Interviewer: Let's start with the surface this binder covers on its target, a PF03932 family protein, CutC, from Orbaceae. What is there to hold on to?

Designer: A patch built from helices and loops, where greasy side chains sit among polar ones and stretches of backbone are open to hydrogen bonds. The binder is a minibinder that lays strands and a loop across it. Every structure and binding effect we discuss is predicted, not measured, and could be wrong.

Interviewer: Here are the two chains we begin with.
Target sequence: MKLEICCYSIDDVILAFNNGADRIEFCAGRSDGGLTPSYGDLLQLSQLNLPIPIHPIIRPRGGDFLYSQCEINTMLMDIELVRNLNYSGIVFGCLQANGHIDIKNIEKLLHAAQGLSVTFHRAFDVCHDPILALKQLNELGVNRLLTSGQQQDATKGIKLIEQLHKLTQSTLIMPGCGVRSSNIENFKAIGITEFHSSASLSYPSPMQYQNHNVTMSHNKNDEFLRYGIDPHEIQTMKALLN
Starting binder: MKRTRPAAVTVTLDDGTVLLLYINKNGEAMYLDEDGQIKLADDAVVDDFARMLRERGEYTDDAREAIANIREAARAQQ

Structure prediction before any mutation:
């Protein structure tokens, strides 16, 4: 059983590693759902040389997954950087305007990622034809699919996740979004072997002064909250998977 | 319950800084200090981490096992 933790800071990676994570998805841009981490974060984290796999997300912006040529070129350059820093895998996803997965760009990204483990992320959850997309991901040799079963969270999408799991060949199905200790056994029961969780908690910012006239974040409620991981939740999930 | 990572400990300081003592991918005992510098660990550093964990009430059976494993690695690399 593998537990992947999505982390948005090096401090969270360290805590997740120490508390039982088997793999890390490393992201910036939490409010955007995960963006390519900065070079400074990527270099510093690579230098720790932690003994678990770390898979940075390759995602140049928030919003949809229909990328321009310049955005694909950015992703290609970021993959080369991540590979040169000796990360073991990456996470990406891209779609065509009609909602099908973008096979031509996926092939370019896979070629750049030669030697890395590749996860196709939740762009899949907003694709037009998930059964066709799964077949295409298998044919392309994508290692893993992160999915909530095309629903708001993986619990609501469990029926499609089970169907994808039964249909897949080489691409491993990994449920994510809302996977916690309270529900992880439901995915284990349908034969899932790899699980993705943020294990997130929020806490008040330690800022003592706040100017409530100015909002810098996308969501006003997030302005004075911080998000981290819950080490106890990670330990509990690992115990339930053993 | 057995920890899957018996070769790492962390100390979180009051300002939120996370110190780390661990065995890296190459089997070397390393630590991350207050300034974010990655250094080889020796017995003195391992003693400092053990002391900090005890002072914080965090010197669990798992932490003690991790400290012992890291100390063994630190001695082997000297």

Designer: On the target, the greasy part includes I14, L15, F17, L48 and L50, and the polar part includes D11, N18, N49 and Q47. Each trial edits the working design, meaning the best design so far, and an edit is kept only if the prediction improves.

Interviewer: The first trial is V18I, on the binder's second strand. Does the V18I variant still hold onto the target as well as before?

Designer: V18 packs against target L15. The prediction is yes, and even better, by a plain margin, so I18 joins the working design. The new side chain reaches D11 as well as L15. Contacts from the binder's R5 to target F17 and A21 disappear, yet the design still comes out ahead. Probably the slightly larger greasy side chain covers more of this spot.

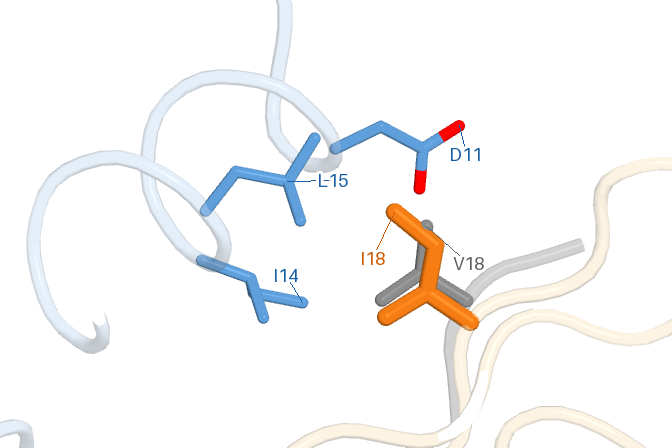
V18I beside target residues D11, I14 and L15, with the old side chain in gray, the new one in orange and the target in blue. Here and below, any dashes link polar atoms that lie close in one sampled model; the text goes by what most predictions agree on, which may be fewer bonds.

Interviewer: Next come two edits together on the first strand, V9M and T10R. Would they tighten or loosen the grip on the target?

Designer: V9 makes a backbone hydrogen bond to target N18, and T10 both hydrogen-bonds to N18 and packs against it. The pair is predicted to loosen the grip badly, so the working design stands. The model can't settle on a position for either new side chain. Both are bulkier than what they replace, and R10 adds a charge, but the trial can't say which edit does the damage.

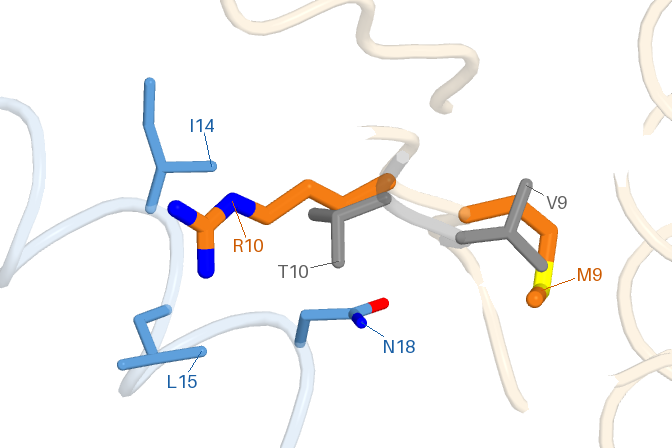
V9M and T10R near target residues I14, L15 and N18.

Interviewer: Now T10Q alone, at that same contact with target N18. Could you give me your verdict: a help, a hindrance, or neither for binding?

Designer: A hindrance, and a large one by prediction; T10 stays. Q10 only grazes I14, L15 and N18, where T10 had both a hydrogen bond and firm packing. A longer polar side chain seems a poor fit beside those greasy neighbors.

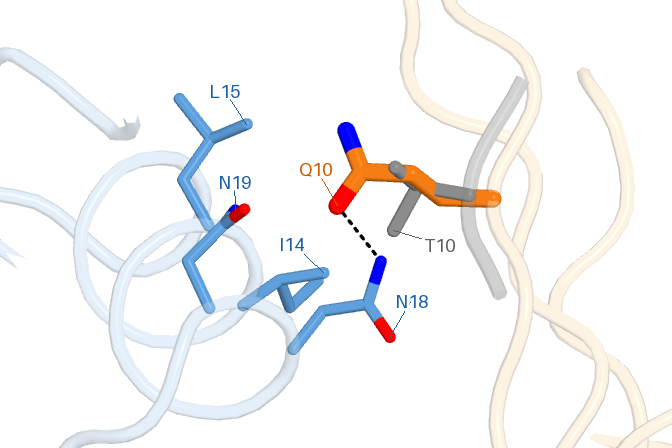
T10Q near target residues I14, L15, N18 and N19.

Interviewer: The next trial joins V9A on the first strand with L32N on the third. With respect to the target, does this variant bind more tightly than the working design?

Designer: V9 has its backbone bond to target N18, and L32 packs on target L48. The prediction is no; binding is far weaker, and neither edit is kept. A9 is left with only a faint touch on N18, and N32 has no lasting contact. Both edits shrink the greasy surface, which may be the cause, though the two effects can't be separated.

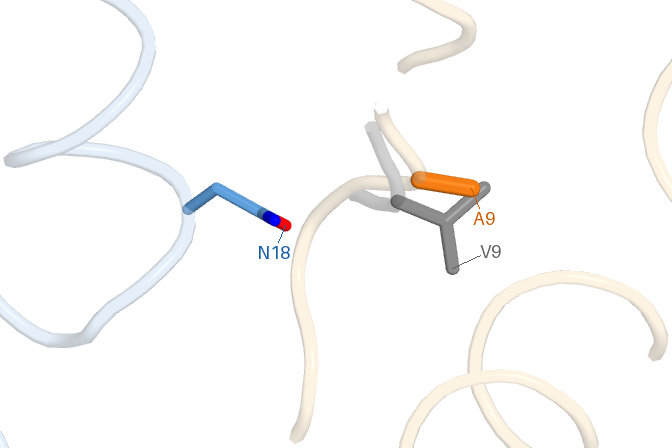
V9A near target residue N18.

Interviewer: Then D48E and N69E, one on each of the binder's helices. Is the pair a gain-of-affinity change?

Designer: Neither D48 nor N69 touches the target. Even so, the answer is yes: affinity is predicted to improve plainly, and both edits enter the working design. E48 and E69 don't touch the target either. Contacts do appear elsewhere: the binder's R5 side chain bonds to the backbone of N18, and its P6 packs on F17 and P51. How distant edits would bring that about, the contacts don't explain, and neither edit can claim the credit alone.

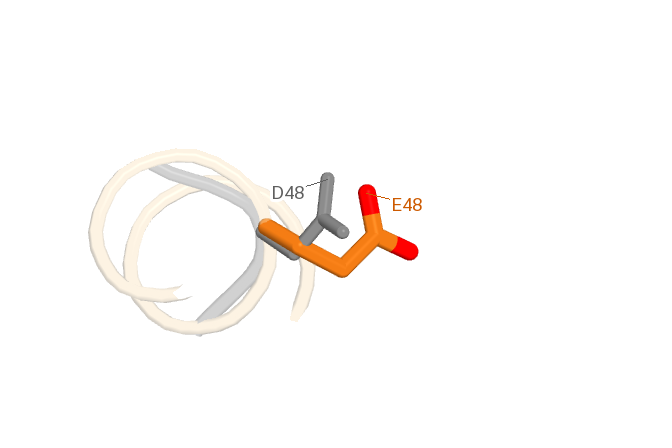
D48E on the binder's first helix, with no target residue close enough to be drawn.

Interviewer: Next, R5Y in a loop together with Y22W on the second strand. Do they hurt the binder's binding?

Designer: R5 has that bond to the backbone of target N18. Y22 packs on target F17, L48 and L50, and its side chain bonds to the backbone of L48. Yes, the pair is predicted to hurt binding severely, so both residues stay. W22 actually keeps every contact Y22 had, while Y5 moves over to N19 and G20. The backbone bond from the binder's V9 to N18 is lost. Perhaps the added aromatic bulk disturbs the fit, but which edit matters is unresolved.

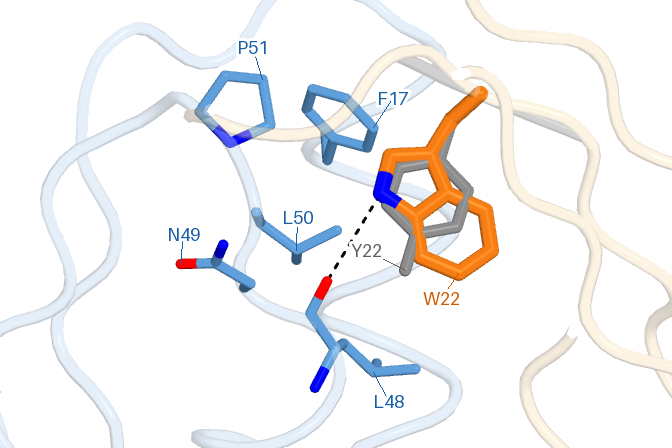
Y22W near target residues F17, L48, N49, L50 and P51.

Interviewer: Back to position 18, now with a charge: I18R. Does that variant still hold onto the target as well as before?

Designer: I18 packs on target D11 and L15. No, it is predicted to hold on far less well, and I18 remains. On paper R18 looks good: it still packs on both residues and adds a side-chain bond to the backbone of D11. The likely trouble is the cost of placing a charged side chain against greasy L15, which the attraction to acidic D11 doesn't repay.

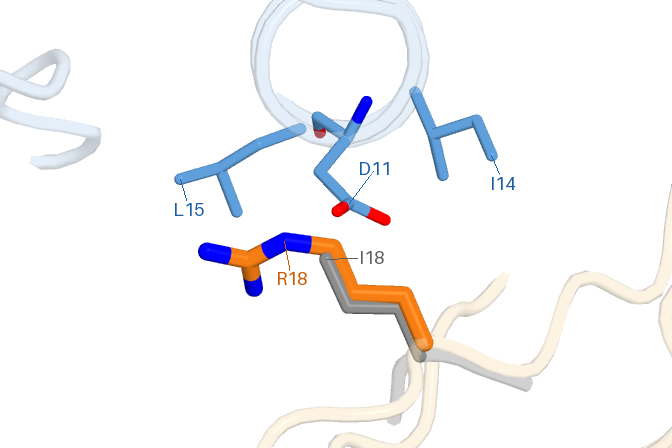
I18R near target residues D11, I14 and L15.

Interviewer: Now T12I on the first strand, with R54K on the first helix. Would they tighten or loosen the grip on the target?

Designer: Neither T12 nor R54 has a steady contact with the target. The prediction is neither, so the working design is unchanged. I12 just brushes target L15, and K54 touches nothing. With so little contact before or after, a flat result is what one would expect.

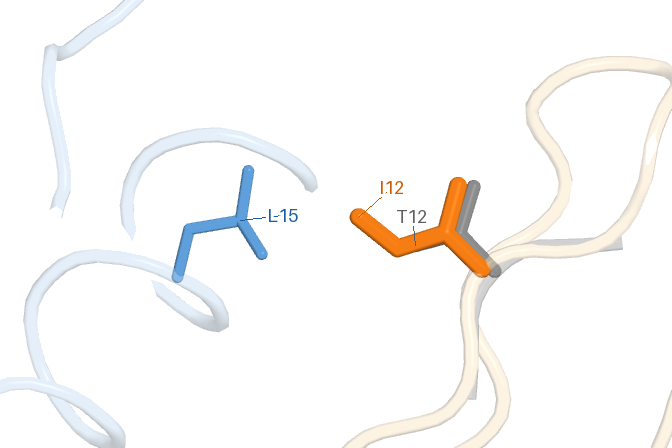
T12I near target residue L15.

Interviewer: What about I23L, on the second strand? A help, a hindrance, or neither?

Designer: I23 makes only a marginal contact with target P51. Neither, really, by prediction, and I23 is kept. L23 has the same marginal contact. The two side chains are equally greasy and the same size, so little changes.

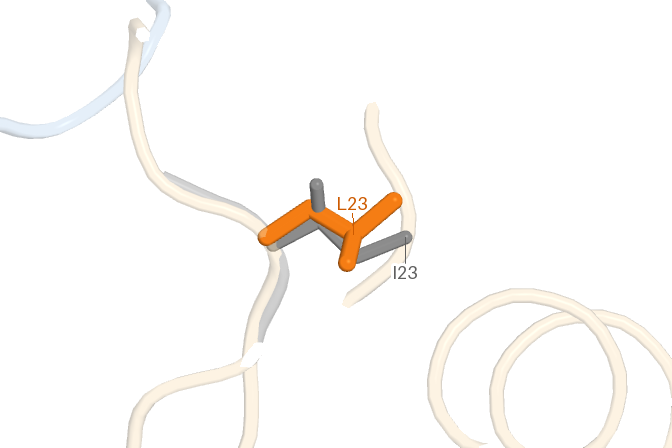
I23L on the binder's second strand, with no target residue close enough to be drawn.

Interviewer: The next trial pairs T10L with K25R, the latter in a loop. Does this variant bind the target more tightly than the working design?

Designer: T10 bonds to and packs on target N18. K25 shares a backbone-to-backbone bond with target N49 and packs on N49 and L50. No, binding is predicted to be essentially unchanged, so neither edit is carried forward. L10 gives up the hydrogen bond but packs on L15 as well as N18. R25 keeps the N49 contacts and bonds to the backbone of L50. Greasy packing may make up for the lost bond at position 10, though the paired edit leaves that open.

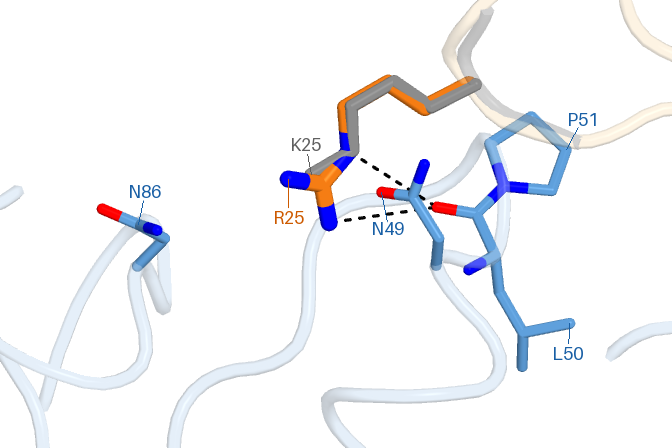
K25R near target residues N49, L50, P51 and N86.

Interviewer: Then I38M, on the fourth strand. Is it a gain-of-affinity substitution?

Designer: I38 packs on target Q47 and L48. No, it is predicted to reduce affinity, plainly though not drastically, so I38 stays. M38 touches the same two residues, but the binder's Y22 no longer packs on L48, while its P6 picks up I52. The longer, more flexible side chain may fit less neatly here.

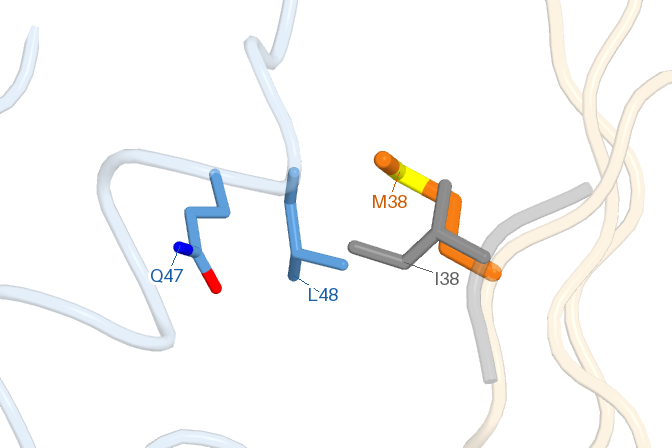
I38M near target residues Q47 and L48.

Interviewer: Now K25H by itself. Does it hurt the binder's binding?

Designer: K25 has its backbone bond to target N49 and packs on N49 and L50. No, binding is predicted to be essentially unchanged, and K25 is retained. H25 keeps both N49 contacts and loses only L50. The backbone bond doesn't depend much on the side chain, which may be why the swap is tolerated.

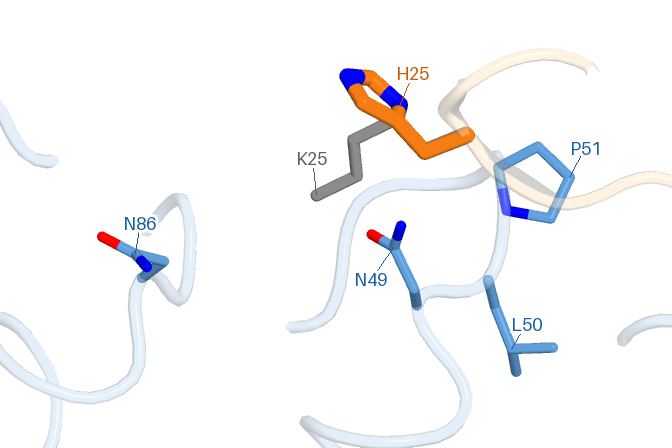
K25H near target residues N49, L50, P51 and N86.

Interviewer: Next, A8M on the first strand with I18V on the second. Does this variant still hold on as well as before?

Designer: A8 packs on target F17, and I18 on D11 and L15. No, it is predicted to hold on much less well, and both edits are dropped. M8 reaches F17 and N18, but V18 has no steady contact, and the binder's P6, V9 and T10 lose contacts with P51 or N18. Going back to V18 undoes an earlier plain gain. The larger drop here hints that the bulkier M8 also does harm, though no trial isolates it.

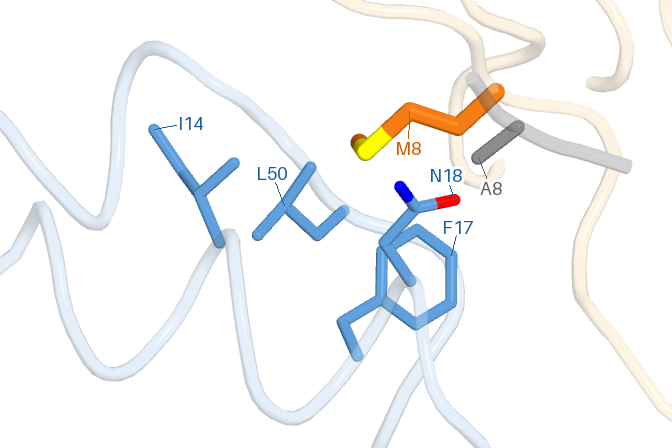
A8M near target residues I14, F17, N18 and L50.

Interviewer: Position 18 again, with I18K. Would it tighten or loosen the grip on the target?

Designer: The residue replaced is the same I18, packed on target D11 and L15. The prediction is that it loosens the grip, plainly, so I18 holds its place. K18 keeps D11 and loses L15. As with R18, a positive charge near D11 doesn't seem to make up for the greasy side chain it replaces.

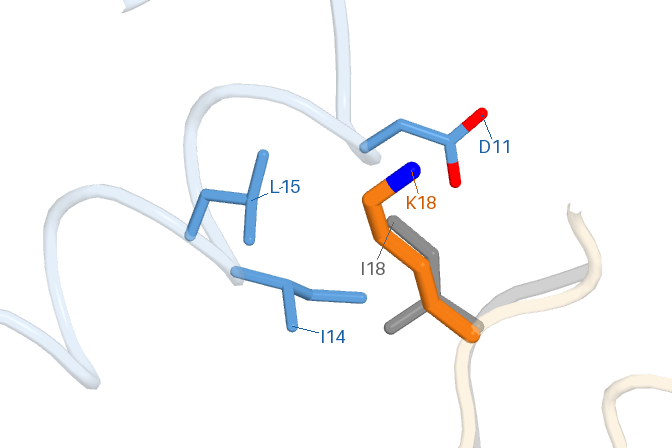
I18K near target residues D11, I14 and L15.

Interviewer: Then T10S and Y22F together. A help, a hindrance, or neither?

Designer: T10 bonds to and packs on target N18. Y22 packs on F17, L48 and L50 and bonds to the backbone of L48. A hindrance, and a severe one by prediction; neither edit is kept. S10 keeps the bond but not the packing. F22 loses the bond and its packing on L48, and the binder's I38 lets go of Q47 and L48. F22 has no hydroxyl for that bond, which may contribute, but the blame can't be divided.

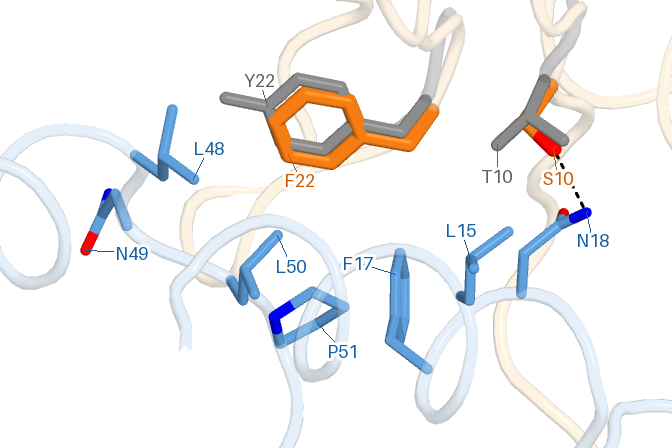
T10S and Y22F near target residues L15, F17, N18, L48, N49, L50 and P51.

Interviewer: K25H returns, now joined by L32F on the third strand. Does the variant bind more tightly than the working design?

Designer: K25 has its N49 and L50 contacts, and L32 packs on target L48. No; binding is predicted to be far weaker, so the working design stays as it is. H25 behaves as it did alone, while F32 packs on I14 and L48. Since K25H alone is predicted to be neutral, suspicion falls on F32, perhaps because the larger aromatic ring crowds its surroundings.

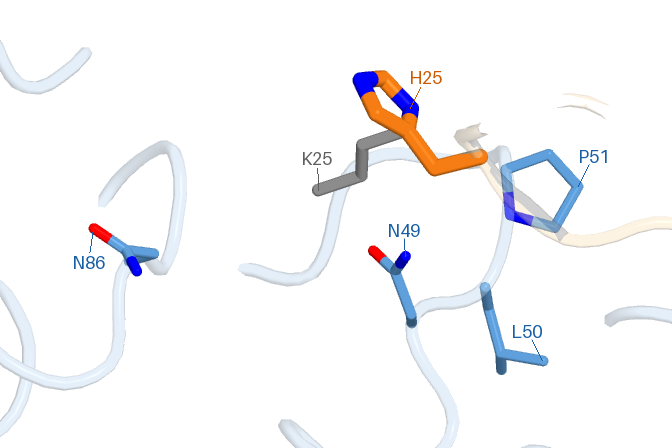
K25H, from the trial that also carries L32F, near target residues N49, L50, P51 and N86.

Interviewer: And K2A with R5G, both in the loop before the first strand. Are they gain-of-affinity edits?

Designer: K2 touches nothing on the target, and R5 bonds to the backbone of N18. No, affinity is predicted to be unchanged, so K2 and R5 stay. A2 and G5 have no steady contact. The R5 bond therefore seems to add little, perhaps because such an exposed, flexible side chain gains little by being held.

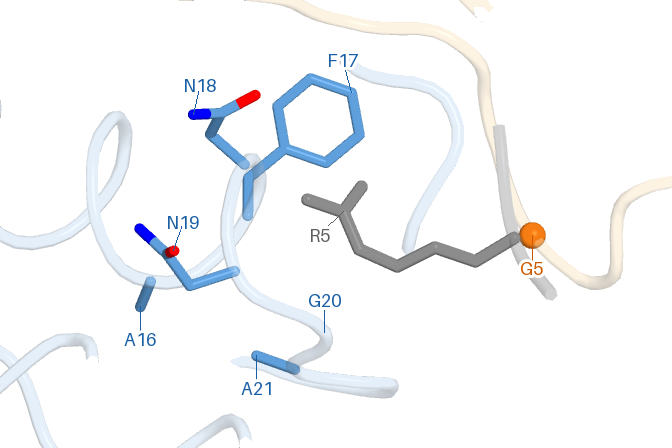
R5G near target residues A16, F17, N18, N19, G20 and A21.

Interviewer: So where does the working design end up?

Designer: It is the starting design plus V18I, D48E and N69E, and it is predicted to bind far better than the start.
Final binder: MKRTRPAAVTVTLDDGTILLLYINKNGEAMYLDEDGQIKLADDAVVDEFARMLRERGEYTDDAREAIAEIREAARAQQ

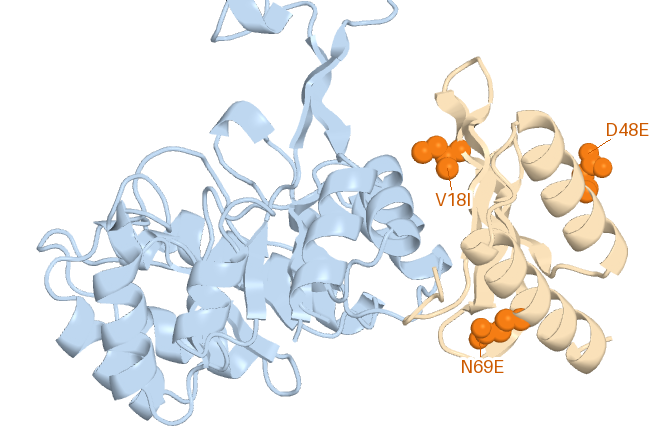
The whole final complex, with the target in pale blue, the binder in pale orange and the side chains that differ from the start as orange spheres.

Interviewer: What does this target want from a binder, then?

Designer: The predictions favor a snug, greasy strand surface with a few well-placed polar contacts. At position 18, facing target D11 and L15, they favor I over V, and they count against R and K despite the acidic neighbor. At position 10, packing near N18 seems to matter more than the hydrogen bond: T works, L passes alongside K25R, and Q fails alone.

Position 22 appears to want Y, which combines greasy contact with a bond to the backbone of L48. W and F both do badly there, but only in paired trials. Position 38, against Q47 and L48, favors I over M. At 32, L looks safest against L48; F is suspect, and N fails only in company. Small A8 against F17 and V9 with its backbone bond to N18 also look worth keeping, though neither has been tested alone.

Position 25 is forgiving: its backbone bond to N49 survives with K, R or H. Position 5 can apparently lose its side chain, and positions 12 and 23 matter little as tested. The things to avoid are charge at 18, long polar reach at 10, and extra bulk where the fit is already close. And the helix edits are a reminder that a predicted gain can come from residues that never touch the target, for reasons the contacts don't show.